Researcher: The nanobody covers a surface of helices and loops near both ends of its target, an actinomycete acyl carrier protein.

The target is MSESTTNTDPTAVREWITDQVARYVERDAADIDPDVDLVTYGMDSLRALTLSATIEDEFGLEVDESLAWDHRTVNAITQVLLAELARV

The starting binder is DVQLVESGGGLVHPGGSLRLSCAASGRTFGVKVMGWFRQAPGKDREFVAAILVKFGVAYYADSVQGRFTISRDNDKNSVYLQMNSLKPEDTAVYYCAAKLGYPYVLPPEEYDYWGRGTQVTVSS

Numbering each chain sequentially, what meets what?

Modeller: Every structure and binding effect here is inferred by computation, not observed. In the binder's CDR2 loop, Lys54 forms a salt bridge with target Glu58, and Phe55 rests against Ala12, Val13, Trp16 and Phe59. In CDR3, Tyr104 and Val105 make backbone hydrogen bonds to the backbone of target Leu85. The framework touches the target's N-terminal tail.

Researcher: What does the binder replacement Phe55Trp do?

Modeller: This mutant is far less likely to bind, by the model. No reliable pose emerges, so the contacts cannot say why the larger ring fails here.

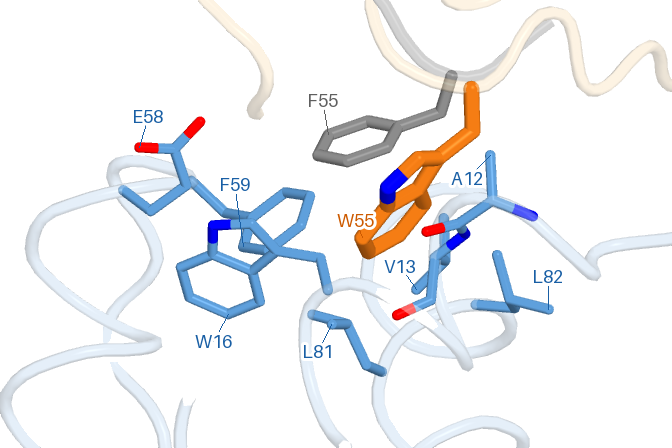
Phe55Trp overlaid on the parent pose near target Val13, Trp16 and Phe59, with the old side chain gray, the new orange and target residues blue. Here and below, any dashes link polar atoms that lie close in one sampled model; the text counts only contacts that most of the models share.

Researcher: And Val31Ile, Phe55Tyr and Tyr104Arg together?

Modeller: The predicted chance of binding falls sharply, with no dependable pose. Val31, in CDR1, has no lasting contact. Tyr55 brings a hydroxyl to a mostly nonpolar patch, and Arg104 puts positive charge near target Arg87, but neither can be singled out.

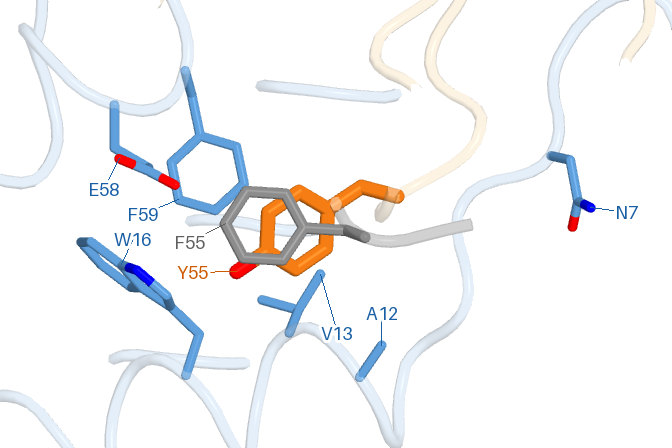
Phe55Tyr beside target Ala12, Val13, Trp16 and Phe59.

Researcher: How about Gly56Met, Ala58Ser and Tyr104Glu?

Modeller: Binding is again much less likely in the model, and the pose is uncertain. The small CDR2 residues Gly56 and Ala58 lie by target Thr8, where methionine might crowd, but the three effects are inseparable.

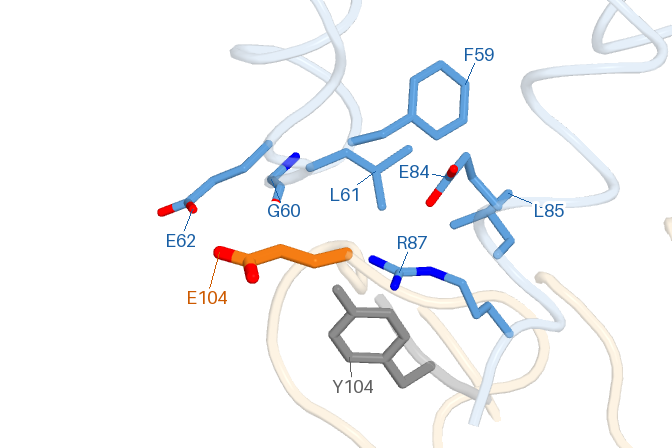
Tyr104Glu overlaid on the parent pose near target Glu84, Leu85 and Arg87.

Researcher: What about Ala58Leu alone?

Modeller: The model makes this mutant far less likely to bind and cannot place it convincingly. Alanine sits against target Thr8, perhaps leaving no room for leucine.

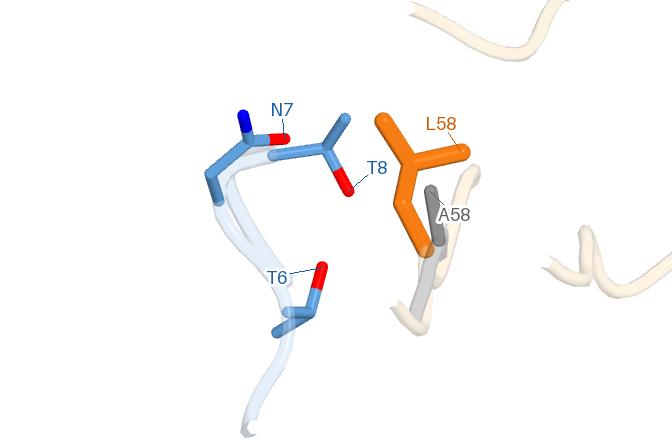
Ala58Leu overlaid on the parent pose beside target Thr6, Asn7 and Thr8.

Researcher: And Tyr104Gly?

Modeller: It is about as likely to bind, by the model, so the parent sequence stays. Tyrosine's hydrogen bond and packing with target Arg87 disappear, but the backbone bond to Leu85 survives, and binder Val105 gains packing there. The side chain seems dispensable.

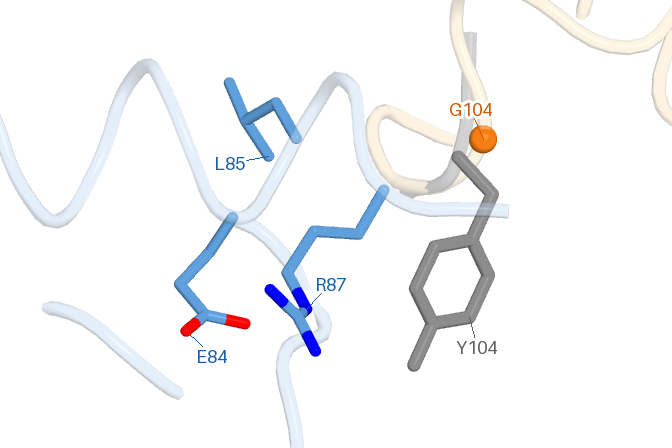
Tyr104Gly near target Glu84, Leu85 and Arg87.

Researcher: What follows from Val57Leu, in CDR2?

Modeller: Binding becomes less likely in the prediction. Valine touches target Leu82, whereas the longer leucine meets Pro10 instead, apparently a poorer hydrophobic fit.

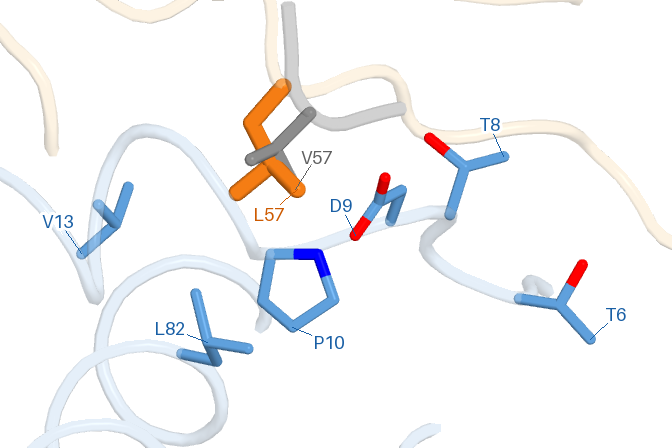
Val57Leu near target Pro10, Val13 and Leu82.

Researcher: And Pro107Asp, in CDR3?

Modeller: This mutant is far more likely to bind, by the model, and becomes the parent sequence. Proline leans on target Val88, while aspartate has no stable contact. Binder Tyr102 and Val105 gain packing on Leu85, and Tyr104 on Val88, although the Tyr104–Arg87 hydrogen bond and Leu106–Val88 contact go. Removing the rigid proline may let the loop settle.

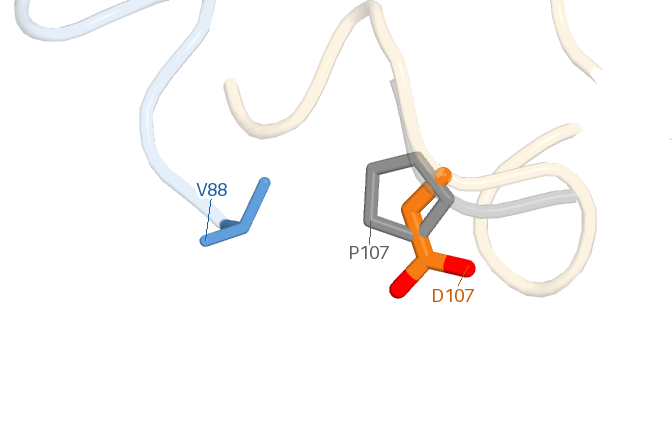
Pro107Asp beside target Val88.

Researcher: What does Phe55Trp do in this background?

Modeller: Now the model rates it more likely to bind, and it is carried forward. Tryptophan keeps all of phenylalanine's partners and also reaches target Glu58, plausibly covering the patch more fully. Only position 107 differs from the earlier Phe55Trp mutant, so the effect depends on context.

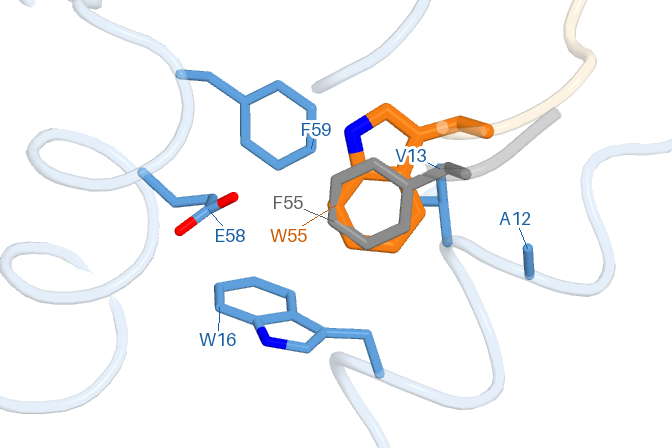
Phe55Trp among target Ala12, Val13, Trp16, Glu58 and Phe59.

Researcher: And Asp107Arg?

Modeller: Predicted binding is much less likely. Where aspartate has no regular partner, arginine forms a salt bridge with target Glu26 in a different pose. A new ion pair need not mean a better complex.

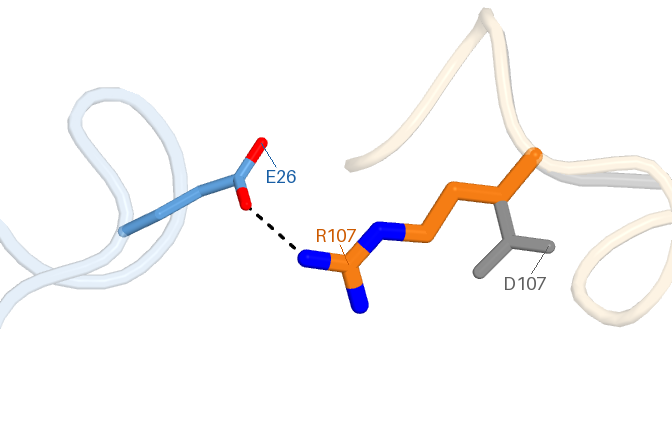
Asp107Arg near target Glu26, with the old binder overlaid on the new pose.

Researcher: How does Ala58Leu fare in the current parent sequence?

Modeller: It is far less likely to bind, by the model, and lacks a credible pose. Alanine now only grazes target Asn7 and Thr8, yet space may still be tight.

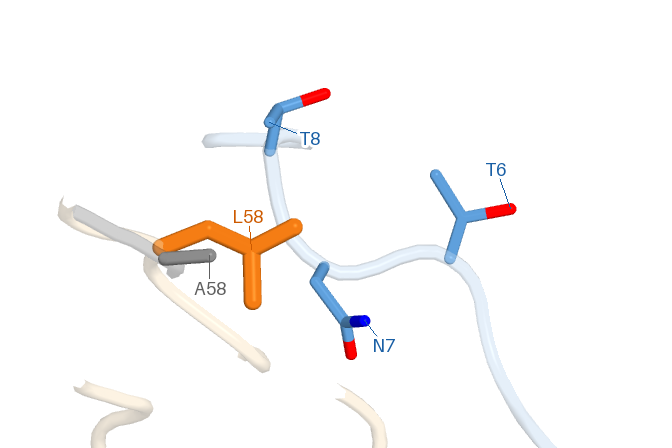
Ala58Leu overlaid on the parent pose near target Thr6, Asn7 and Thr8.

Researcher: What about Trp55Met?

Modeller: The modelled likelihood of binding drops steeply. Methionine keeps the four hydrophobic partners but misses target Glu58. Binder Leu52 gains packing on Leu85 while Tyr102 loses it. A flexible chain probably fills this patch less well than a broad ring.

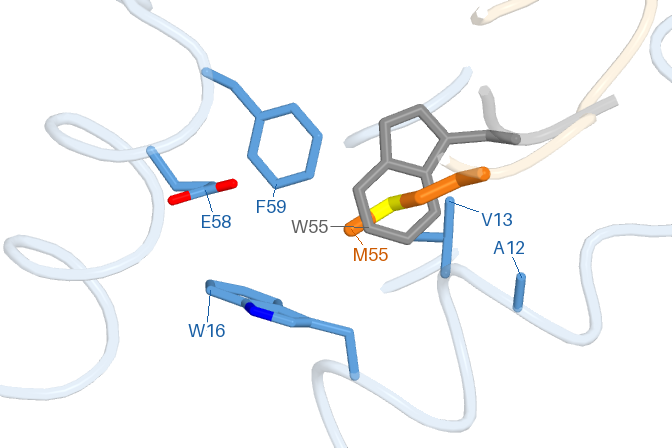
Trp55Met among target Ala12, Val13, Trp16, Glu58 and Phe59.

Researcher: And Tyr104Gly, Asp107Arg and Glu110Lys together, all in CDR3?

Modeller: The combination is more likely to bind, by the model, and becomes the parent sequence. The pose shifts. Gly104 gives up packing on target Arg87 and Val88 but keeps the Leu85 backbone bond. Arg107 just brushes Val88, and position 110 has no persistent contact before or after. Added positive charge might suit this acidic target, but Asp107Arg alone fares badly, and no single replacement earns the credit.

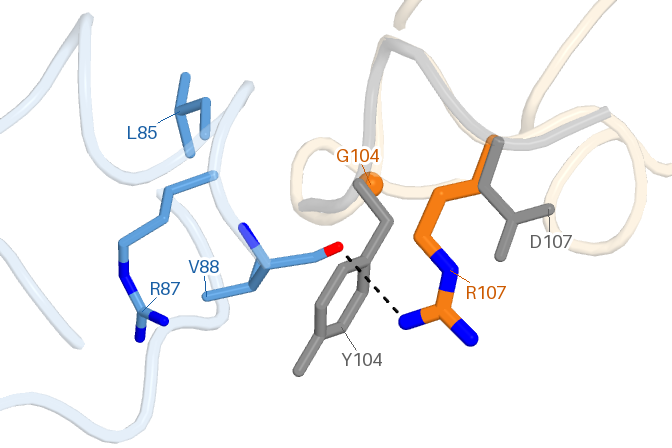
Tyr104Gly and Asp107Arg near target Leu85, Arg87 and Val88.

Researcher: What does Tyr59Leu do, in CDR2?

Modeller: It leaves the binder far less likely to bind in the prediction. Tyrosine hydrogen-bonds to the backbone of target Leu82 and lies against Leu82 and Ala86. Leucine, with no ring or hydroxyl, keeps only Ala86. The pose shifts, and binder Val57 also loses Leu82.

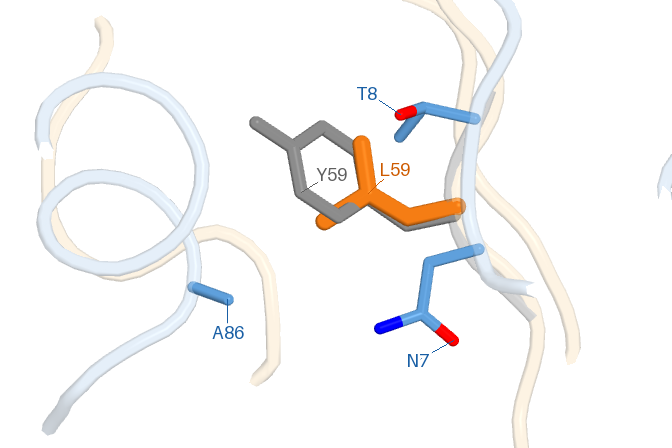
Tyr59Leu near target Asn7, Thr8 and Ala86, with the old binder overlaid on the new pose.

Researcher: And Gly56Ala?

Modeller: The predicted chance of binding is essentially unchanged, and glycine stays. It skims target Asn7 and Asp9, while alanine skims only Asp9, so the methyl seems tolerated without adding anything.

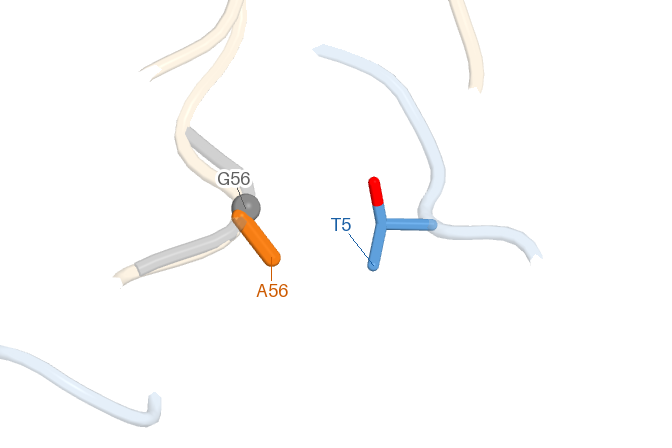
Gly56Ala near target Thr5.

Researcher: How about Gly104Pro?

Modeller: By the model, this mutant is much less likely to bind, with no trustworthy pose. Proline lacks an amide hydrogen and restricts the backbone, which could disrupt the bond to target Leu85 that tyrosine and glycine both make.

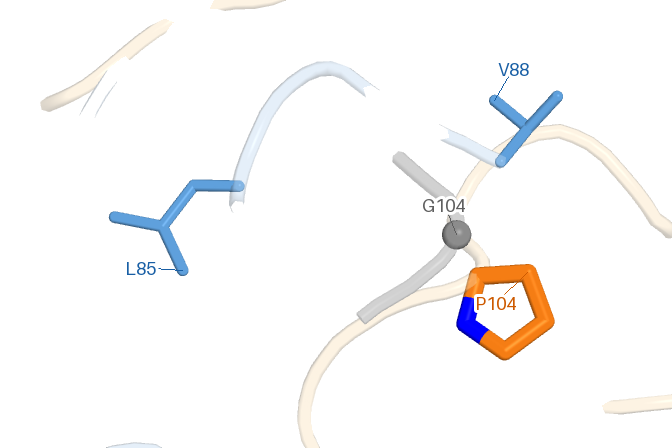
Gly104Pro overlaid on the parent pose near target Leu85 and Val88.

Researcher: And Leu52Ile, Val57Ile and Tyr102Phe?

Modeller: Together they make binding far less likely in the model, and no firm pose appears. In the parent sequence, CDR2's Leu52 lightly touches target Leu82 and Leu85, Val57 meets Leu82, and Tyr102 rests on Phe59 and Leu85. The replacements are conservative, and which one matters is unresolved.

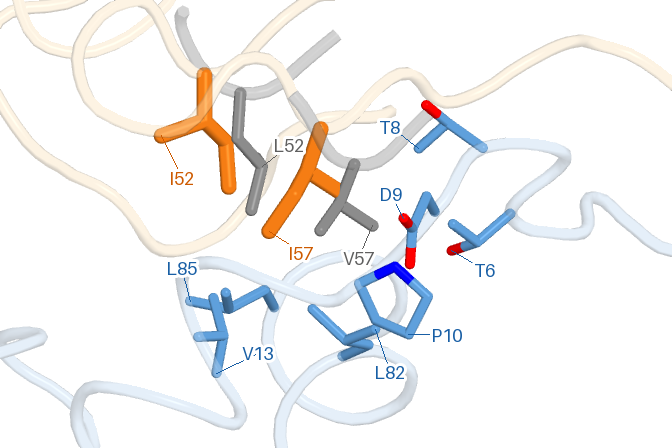
Val57Ile and Leu52Ile near target Pro10, Val13, Leu82 and Leu85.

Researcher: Which design comes out best overall?

Modeller: The one carrying Phe55Trp, Tyr104Gly, Pro107Arg and Glu110Lys. It is far more likely to bind than the start, by the model, and its interface is predicted with confidence.

Its sequence is DVQLVESGGGLVHPGGSLRLSCAASGRTFGVKVMGWFRQAPGKDREFVAAILVKWGVAYYADSVQGRFTISRDNDKNSVYLQMNSLKPEDTAVYYCAAKLGYPGVLRPEKYDYWGRGTQVTVSS

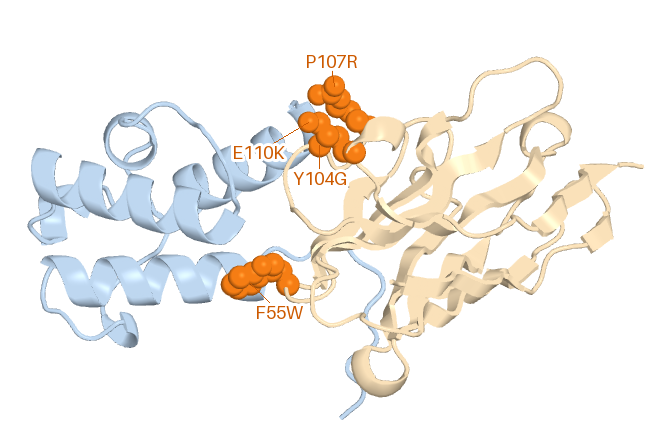
The final complex, with the target pale blue, the binder pale orange and side chains that differ from the start as orange spheres.

Researcher: So what does this target want from a binder?

Modeller: The predictions favor a broad aromatic at binder position 55, over target Ala12, Val13, Trp16 and Phe59, with tryptophan preferred once Pro107 is replaced. Beside it, Lys54 pairs with target Glu58. Compact Val57 and the ring and hydroxyl of Tyr59 suit target Leu82. In CDR3, Tyr102 covers target Phe59 and Leu85, while positions 104 and 105 hold Leu85 through their backbones, needing no side chain at 104.

The predictions disfavor methionine at 55, leucine at 57, 58 or 59, and proline at 104 or 107. They favor arginine at 107 only in its combination with Gly104 and Lys110.